Client: My target is a response regulator from Pelagibacterium, and the site I want to cover is chemically awkward. Greasy leucine and isoleucine side chains lie beside an exposed tyrosine, with acids, an arginine and histidines close by. A binder has to cover the grease without stranding the charges. The sequences come first.
Target: MPRQYEDPTRECILVAEDEYLIALGLRQAVLDHGARPIGPFAQVDEALAVLDGRQRVDGAILDINIAGRPVFPVARRLEELGVTFVFATGYDHWTIPRGHAGVERFEKPIDPHAVVSGLLAQLRACAPRGAERERPA
Starting binder: QEIARLSRRRRRRIRRFARYLYRSRRRRGRGSAFPRFLREAILLAESPEQRAQVELVRRTFEELAA

Predicted starting complex, target first:
């Protein structure tokens, strides 16, 4: 079996974005950070189908408006799966629901590198560290 | 010209994206002009609109580098 797809330490990053240049830039930025892009998906239903399938997804980058539809069904599914994600939002007026108010948001115009760096920093900050507890107050 | 196919609003957004991307890359010391993914976007473009978007980014980069 080819070894290149057997690296379990590479984060699999779902990208839901329908703007051509931004989608390609995000995909390349994911690759440049040593992670694996899933997508980009230009339709909400495509992203949902992946999340309901067998594809491992470790993190996600979501545009709030994908082809005229709000991305929040995808965000809800990611929360149900315990998958960390960020929003890339811009020129539209969609209000982020209160249940997602704590999700990191990058406002367009974006640099795809900054978005991917921000997501990966969150993913890597969740890794367990050595125990430090123990001293009673 | 293919750029004329884009609406005024679309051109404004793409130029804003291009300027932001150019300056962000310069701040990080990337130095070189046109990102590789945009060269690939030219090759992968399947519509005149997609081609026009890439061309507008390229022109914007050239203007900023001049």
């Amino acid at each position: 079996m080819p070894r290149q797809y057997e690296d379990p330490t590479r984060e699999c990053i779902l990208v839901a974005e329908d703007e051509y240049l931004i989608a390609l830039g995000l995909r390349q930025a994911v690759l440049d950070h040593g992670a694996r892009p899933i997508g980009p998906f230009a339709q909400v239903d495509e992203a949902l189908a992946v999340l309901d399938g067998r594809q491992r997804v470790d993190g996600a980058i979501l545009d709030i408006n994908i082809a005229g539809r709000p991305v929040f069904p995808v965000a809800r599914r990611l929360e149900e799966l315990g998958v960390t994600f960020v929003f890339a939002t811009g020129y539209d007026h969609w209000t982020i629901p209160r249940g997602h108010a704590g999700v990191e948001r990058f406002e367009k115009p974006i640099d795809p590198h900054a978005v991917v760096s921000g997501l990966l920093a969150q993913l890597r900050a969740c890794a367990p560290r050595g125990a430090e507890r123990e001293r009673p107050a | 010209q293919e750029i004329a196919r884009l609406s005024r609003r679309r051109r404004r957004r793409i130029r804003r994206f291009a300027r932001y991307l150019y300056r962000s890359r310069r701040r990080r010391g990337r130095g070189s002009a046109f990102p590789r993914f945009l060269r690939e976007a030219i090759l992968l473009a399947e519509s005149p609109e997609q081609r026009a978007q890439v061309e507008l980014v390229r022109r914007t980069f050239e203007e900023l580098a001049a």

Consultant: The binder is a 66-residue, three-helix miniprotein. Its helix 1 runs along the target's Pro109-Ile110-Asp111 loop and also reaches Ile22, with Arg16, Phe17, Tyr20, Ser24 and Arg28 making contact. Phe37 on helix 2 covers the target's Leu24, Gly25 and Gln28, while Ala41, Ala45 and Gln50 gather around the target's Tyr20. Bear in mind that both the complexes and the binding outcomes are computed predictions, not measurements.

Client: I'm planning to introduce F17L/Y20D/E40I. What happens to binding?

Consultant: Predicted binding decreases, by a large margin, so the template stays as it is. In the template, Phe17 rests on the target's Ile22, and Tyr20 covers Pro109, Ile110 and Asp111. Glu40 only grazes the target's Gln28. The variant's modelled pose is too uncertain to read new contacts from. One likely problem is Asp20, which puts a negative charge where the aromatic ring had met the target's own Asp111, but the three swaps can't be separated.

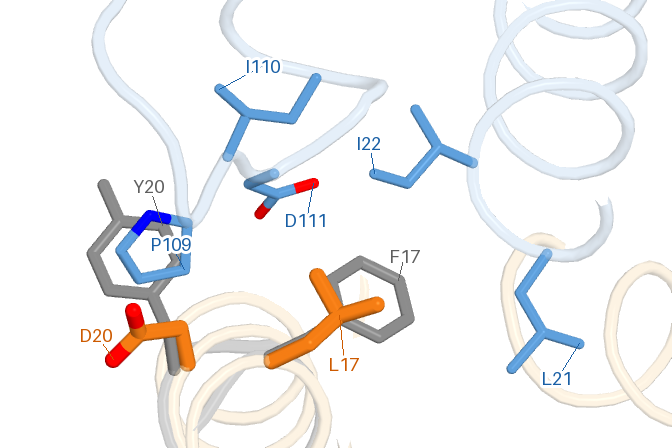
F17L and Y20D beside the target's Ile22, Pro109, Ile110 and Asp111, with the old side chains in gray, the new ones in orange and the target's residues in blue. In every panel, a dashed line is a polar contact in that particular model; a bond that most other predictions lack is treated as absent in the text.

Client: Verdict on R13A/S24G/F37L?

Consultant: Detrimental, by prediction, and the template is kept. Arg13 lies against the target's Tyr91, Ser24 hydrogen-bonds to Asp111, and Phe37 covers Leu24, Gly25 and Gln28. No reliable pose emerges for the variant, so the losses can't be itemized. All three swaps shrink a side chain that touches the target, which probably leaves less surface in contact.

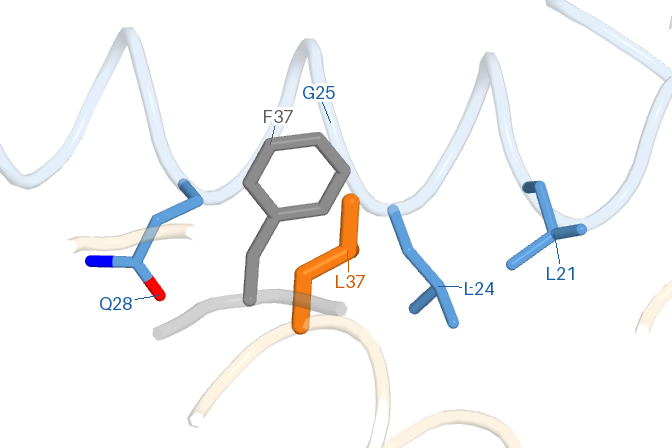
F37L on helix 2, facing the target's Leu24, Gly25 and Gln28.

Client: Does R28M/A45G/V54I sacrifice binding strength?

Consultant: Yes, predicted strength is sacrificed, and the template doesn't change. Arg28 forms a salt bridge with the target's Asp111 and lies on His113. Ala45, in the loop after helix 2, hydrogen-bonds through its backbone to the target's Tyr20, and Val54 on helix 3 touches Tyr20 and Leu21 lightly. The new pose can't be trusted in detail. Methionine carries no charge, so it can't replace the salt bridge, and that may be part of the cost.

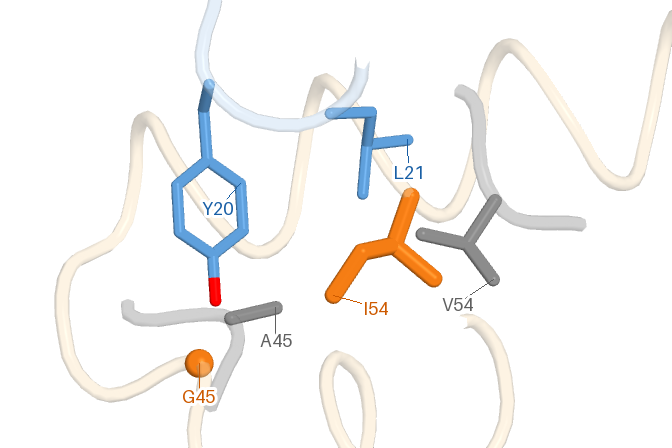
A45G and V54I near the target's Tyr20 and Leu21.

Client: True or false: the R9E/R10E/S24Y variant would outperform the template in binding the target.

Consultant: False, it is predicted to underperform, so the template stands. Arg9 and Arg10 have no lasting contact with the target, while Ser24 holds its hydrogen bond to Asp111. The variant's interface isn't modelled with confidence, so the contacts don't explain the result. In particular, this round can't say whether a tyrosine at position 24 is good or bad, because two charge reversals come with it.

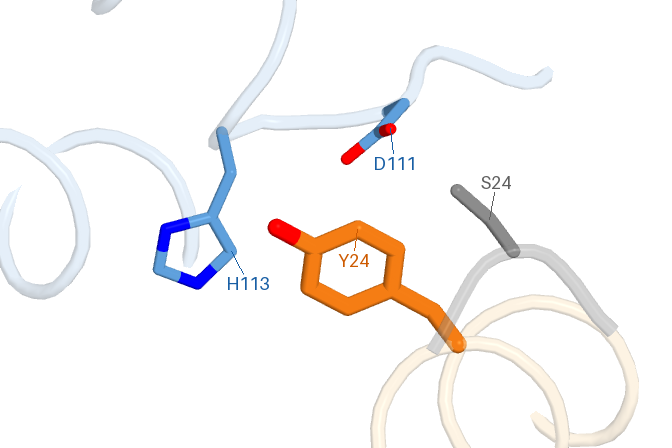
S24Y on helix 1, near the target's Asp111 and His113.

Client: Explain how L21R/S24K/Q50I changes binding to the target.

Consultant: It erodes predicted binding badly, and the template holds. Leu21 brushes the target's Asp111 and Pro112, Ser24 bonds to Asp111, and Gln50 on helix 3 lies against Tyr20. There is no dependable pose to compare. Lysine near an aspartate looks reasonable on charge alone, so the size of the drop isn't explained by the contacts.

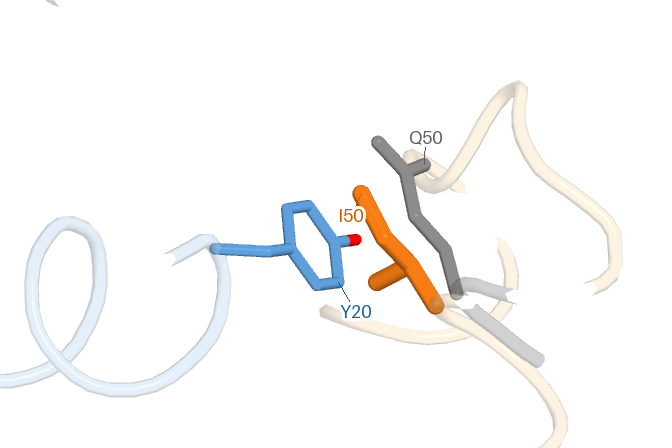
Q50I on helix 3, beside the target's Tyr20.

Client: I'm planning to introduce R16E/E40M. What happens to binding?

Consultant: Predicted binding decreases, and neither swap is carried forward. Arg16 lies along the target's Pro109, and Glu40 barely reaches Gln28. The model doesn't settle on a clear arrangement for the variant. R16E replaces a long, positive side chain with a shorter, negative one, so the cover over Pro109 may suffer, though E40M could also contribute.

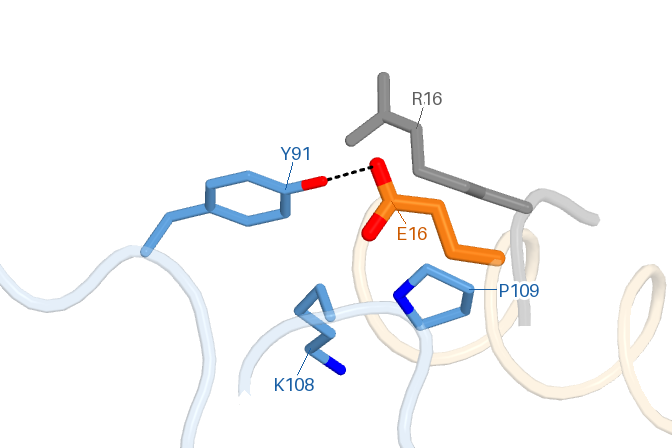
R16E on helix 1, near the target's Tyr91, Lys108 and Pro109.

Client: Verdict on Q1S/F17Q/L44E?

Consultant: Beneficial, by prediction, and all three swaps enter the template. Phe17 had touched only the target's Ile22. Gln17 lies across Leu21, Ile22 and Pro109, and its side chain hydrogen-bonds to the backbone of Ile110. Leu44, which had merely grazed Tyr20, becomes a glutamate in a salt bridge with the target's Arg27. Residue 1 has no steady contact either way. Ser24 loses its bond to Asp111, but Leu21 and Phe37 both gain contact with the target's Leu21. A plausible reading is that Gln17 and Glu44 answer polar groups their greasy predecessors couldn't, though their shares can't be divided.

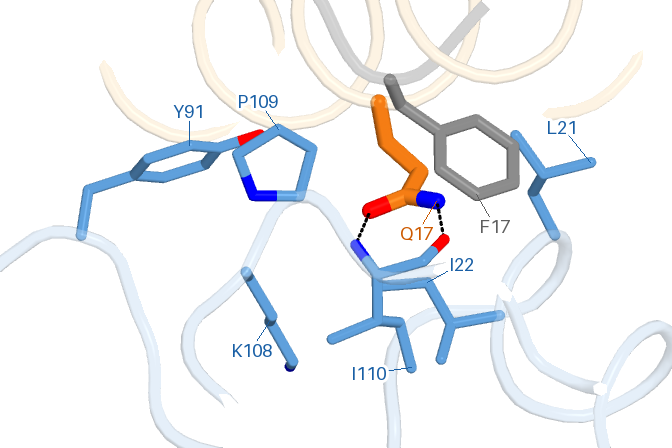
F17Q on helix 1, among the target's Leu21, Ile22, Pro109 and Ile110.

Client: Does Y20L/F37D sacrifice binding strength?

Consultant: Yes, predicted strength is sacrificed, and the template keeps Tyr20 and Phe37. Leu20 still covers the target's Pro109, Ile110 and Asp111, just as the tyrosine does. Asp37 keeps only Gln28, whereas Phe37 also covers Leu21, Leu24 and Gly25. The salt bridge from Glu44 to Arg27 disappears too. A small, charged side chain is a poor cover for leucines, so F37D is the likelier culprit, but the pair isn't tested apart.

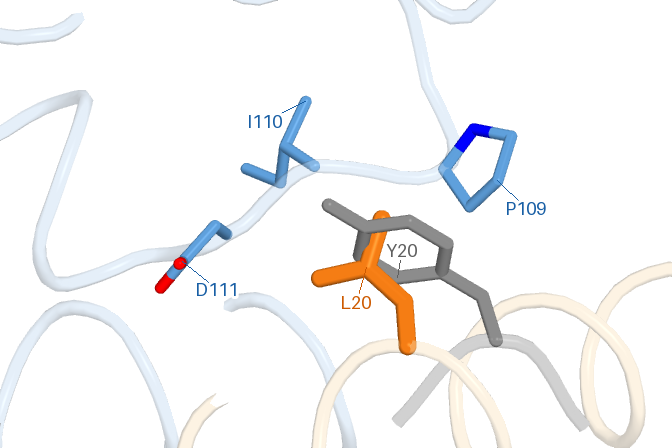
Y20L on helix 1, over the target's Pro109, Ile110 and Asp111.

Client: True or false: the S24Y/R25F/E40D variant would outperform the template in binding the target.

Consultant: True, it is predicted to outperform it, and the three swaps join the template. Ser24 and Arg25 have no steady contact in this template. Tyr24 lies on the target's Ala29, Pro112 and His113 and hydrogen-bonds to Asp32, while Phe25 covers Gln28. Position 40 stays marginal. Binder Arg30 also gains a salt bridge with Asp32, although Arg10 loses one with Asp18. The likely gain is two idle positions put to work by large aromatic side chains. The same S24Y swap sat in a losing set earlier, so its value seems to depend on its company or on the template.

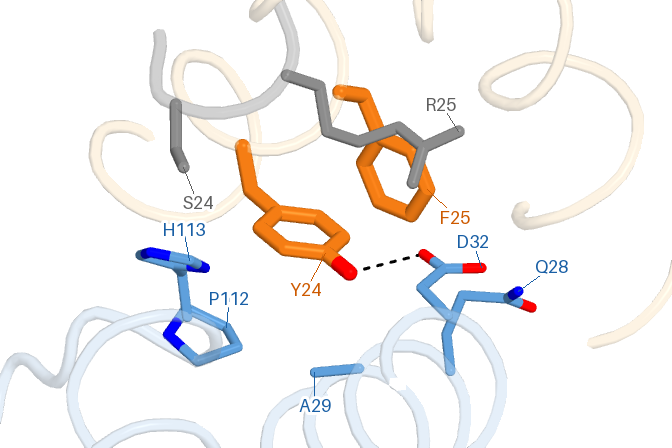
S24Y and R25F at the target's Gln28, Ala29, Asp32, Pro112 and His113.

Client: Explain how R27M/A45P/V54L changes binding to the target.

Consultant: It erodes predicted binding severely, and the template is unchanged. The binder shifts in its pose. Pro45 loses the backbone hydrogen bond that Ala45 makes to the target's Tyr20 and barely touches that residue. Leu54 still covers Tyr20, as Val54 does, and position 27 is peripheral before and after. Farther along, Tyr24 loses Ala29, Pro112 and its bond to Asp32. Proline's restricted backbone may disturb the loop, though the round doesn't isolate it.

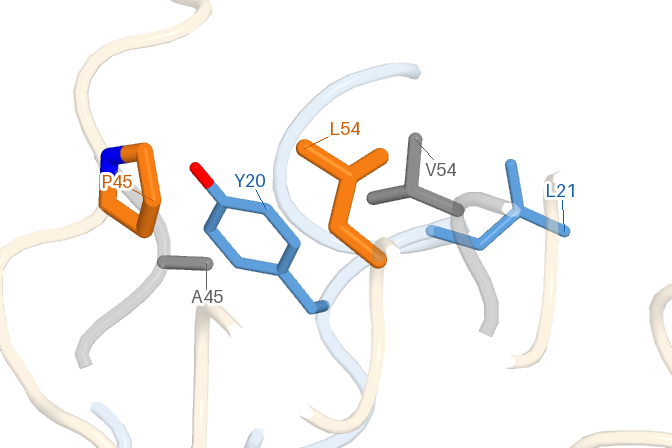
A45P and V54L around the target's Tyr20 and Leu21.

Client: I'm planning to introduce Q17F/F34Y/Q53A. What happens to binding?

Consultant: Predicted binding decreases sharply, so Gln17 stays in the template. Phe17 does find greasy neighbors in the target's Leu21, Ile22 and Pro112, but it gives up the hydrogen bond to the backbone of Ile110. Position 34 has no steady contact, and position 53 only skims the target. The pose moves, and Tyr24 loses Ala29 and Asp32. Arg13 gains salt bridges with Glu17 and Asp63, which evidently don't compensate in the prediction. Phenylalanine has no polar group to replace glutamine's bond, which may be part of the trouble.

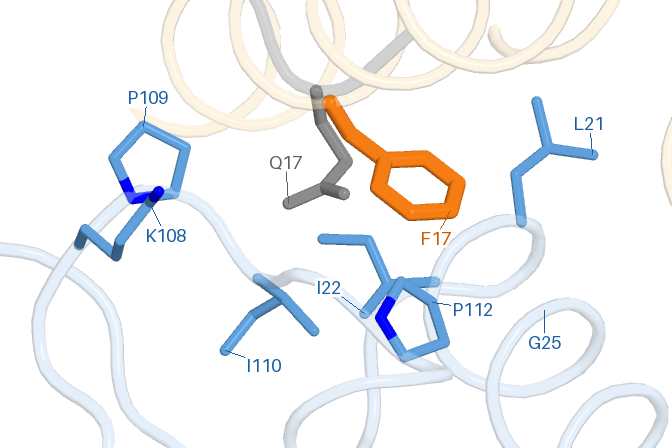
Q17F on helix 1, near the target's Leu21, Ile22, Pro109, Ile110 and Pro112.

Client: Verdict on Q17R/R27H/Q50N?

Consultant: Detrimental, by prediction, and heavily so; the template remains. Gln17 covers the target's Ile22, Pro109 and Ile110 and bonds to the Ile110 backbone. Arg27 hardly meets His113, and Gln50 lies on Tyr20. The variant's contacts are too uncertain to use. Arg17 brings a charge to a partly greasy spot, and Asn50 is shorter than the glutamine it replaces. Either could hurt, and nothing here tells them apart.

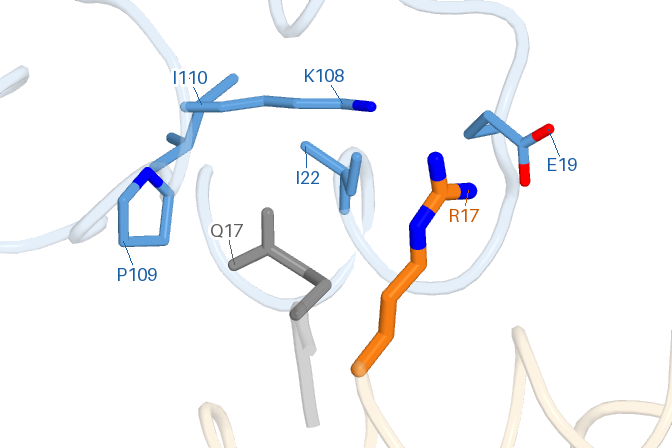
Q17R on helix 1, near the target's Ile22, Pro109 and Ile110.

Client: Does Y20V/P48L sacrifice binding strength?

Consultant: No, predicted strength improves, and both swaps go into the template. Val20 keeps the target's Pro109 and Asp111 but lets go of Ile110, which Tyr20 had also covered. In return, binder Leu21 gains contact with the target's Leu21 and Pro112, and Ala41 settles against Tyr20. The smaller valine may make room for that closer fit. Position 48 on helix 3 has no steady target contact before or after, so the contacts can't show what P48L adds.

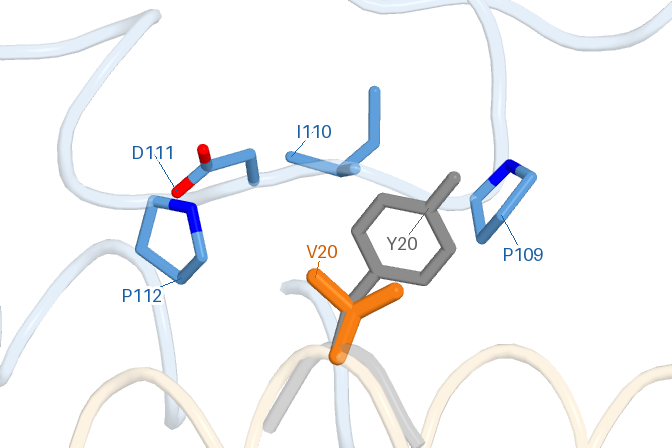
Y20V on helix 1, beside the target's Pro109, Ile110, Asp111 and Pro112.

Client: True or false: the Y24A/L48P variant would outperform the template in binding the target.

Consultant: False, it is predicted to underperform, so Tyr24 and Leu48 stay. Ala24 only skims the target's Asp111 and His113, whereas Tyr24 covers Ala29, Pro112 and His113 and bonds to Asp32. Contacts by Gln17 with Ile110, Leu21 with Leu21 and Phe25 with Gln28 go as well. Alanine has neither the ring nor the hydroxyl, which probably accounts for some of the loss. Restoring Pro48 may also matter, but it has no contact to judge by.

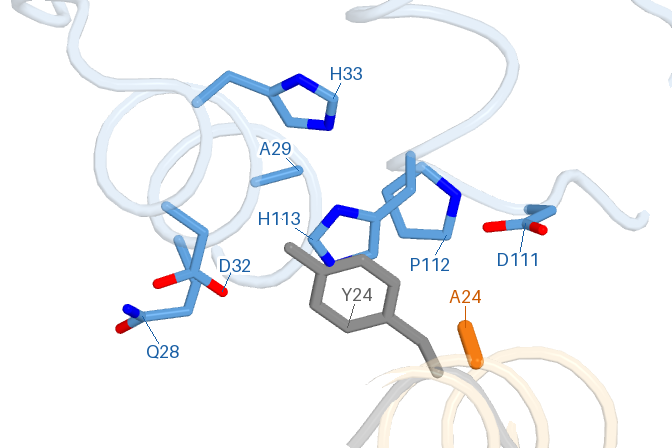
Y24A on helix 1, facing the target's Ala29, Asp32, Pro112 and His113.

Client: Explain how R16K/A45L changes binding to the target.

Consultant: It erodes predicted binding a great deal, and the template is kept. Lys16 only brushes the target's Pro109, where Arg16 lies firmly. Leu45 still covers Tyr20 but loses Ala45's backbone hydrogen bond to it. The bulkier leucine may push the loop slightly away, yet the weaker contact at position 16 is an equally open explanation.

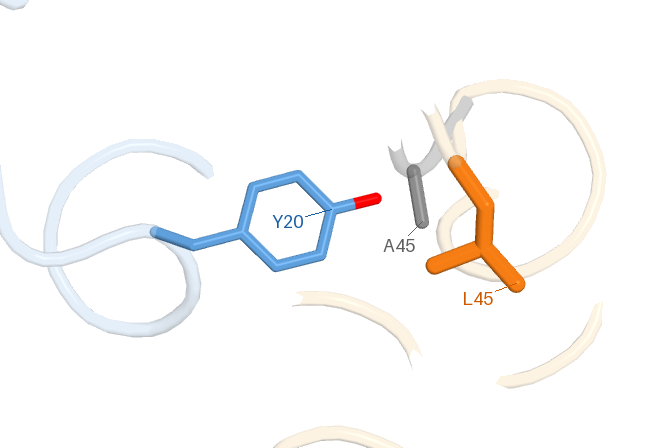
A45L in the loop after helix 2, against the target's Tyr20.

Client: I'm planning to introduce V20Y/F25Q/A45Y. What happens to binding?

Consultant: Predicted binding decreases, again by a wide margin, and the template doesn't move. Val20 covers the target's Pro109 and Asp111, Phe25 covers Gln28, and Ala45 pairs its backbone with Tyr20. The variant yields no pose worth interpreting. Two of the swaps add bulk where small side chains fit closely, so crowding is a reasonable suspicion, with the loss of Phe25's ring as another.

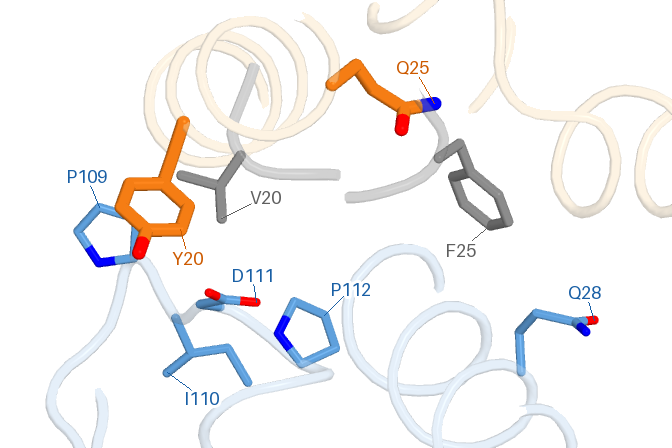
V20Y and F25Q near the target's Gln28, Pro109, Asp111 and Pro112.

Client: Verdict on Y24D/F37M/E44L?

Consultant: Detrimental, by prediction, and strongly; all three template residues are retained. Tyr24 bonds to the target's Asp32, Phe37 covers Leu21, Leu24 and Gly25, and Glu44 holds a salt bridge with Arg27. The modelled complex is too unsure to list replacements. Asp24 would set one acid near another, and Leu44 can't form a salt bridge, so there are at least two likely costs.

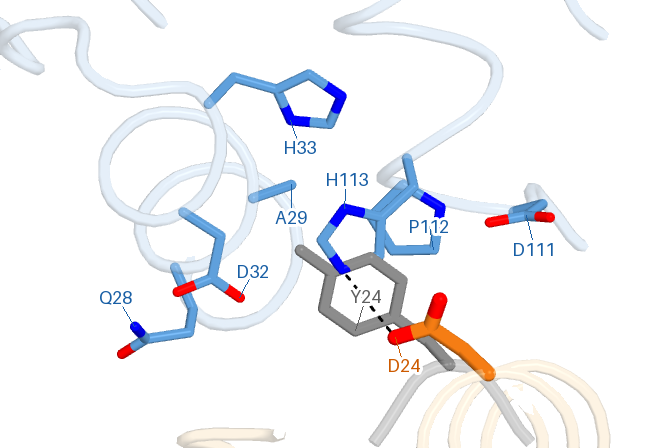
Y24D on helix 1, near the target's Ala29, Asp32, Pro112 and His113.

Client: Does R16N/F37M sacrifice binding strength?

Consultant: Yes, a large share of predicted strength is sacrificed, and the template survives intact. Asn16 still rests on the target's Pro109. Met37 keeps Leu24 but loses Leu21 and Gly25. The backbone hydrogen bonds from Ala41 and Ala45 to Tyr20 vanish, as does the salt bridge from Glu44 to Arg27. Methionine lacks the flat ring of phenylalanine and may anchor helix 2 less well, though R16N can't be cleared.

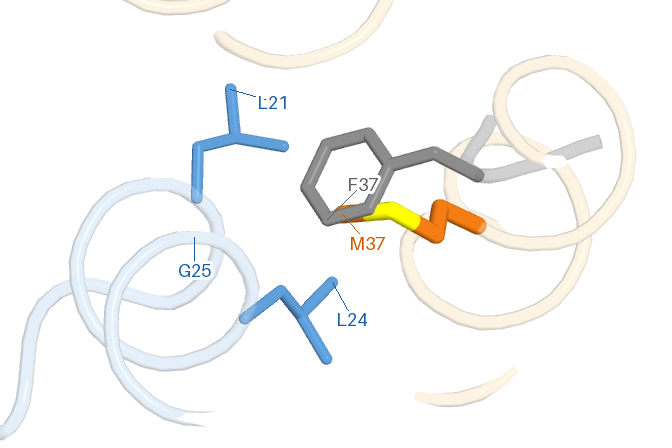
F37M on helix 2, over the target's Leu21, Leu24 and Gly25.

Client: So which design comes out on top?

Consultant: The template from the Y20V/P48L round is the overall best, predicted to bind far better than the starting design. It carries Q1S, F17Q, Y20V, S24Y, R25F, E40D, L44E and P48L.
Final binder: SEIARLSRRRRRRIRRQARVLYRYFRRRGRGSAFPRFLRDAILEAESLEQRAQVELVRRTFEELAA

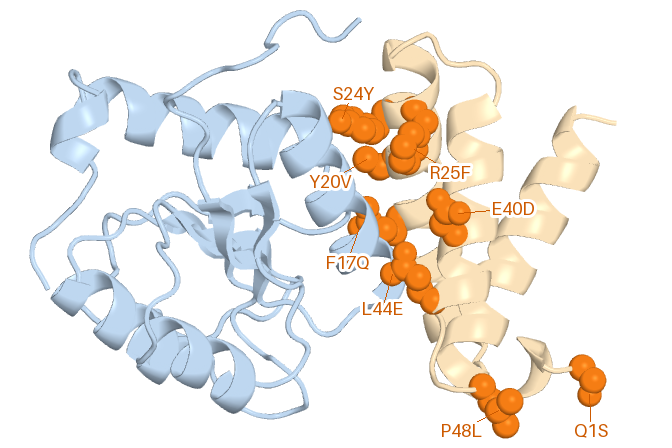
The whole final complex, with the target in pale blue, the binder in pale orange and the side chains that differ from the start as orange spheres.

Client: What does this target want from a binder?

Consultant: The predictions favor a helix 1 that mixes polar and greasy contacts. Position 17 suits a neutral, polar glutamine that can cover Ile22 and Pro109 while bonding to the Ile110 backbone; the sets with leucine, phenylalanine or arginine there all lose. Position 20 seems to want a compact, greasy side chain such as valine, and an acid there looks risky. Position 24 favors tyrosine, which reaches Ala29, Pro112, His113 and Asp32, provided the rest of the interface supports it. Phe25 adds cover over Gln28. Arg16 is best left alone, since glutamate, lysine and asparagine all come with losses.

On helix 2, keep Phe37 over the target's leucines; leucine, aspartate and methionine each appear only in losing sets. Glu44 suits Arg27. Ala45 should stay small, because glycine, proline, leucine and tyrosine all accompany losses, and its backbone bond to the target's Tyr20 seems easily disturbed. Gln50 and Val54 also cover that tyrosine, and no replacement tried at either helps.

Avoid acids facing the target's Asp32 or Asp111, and avoid trading Phe37 for something smaller or charged. Most swaps are tested in groups, so these are preferences with real doubt attached, and whether any of these designs binds remains unknown.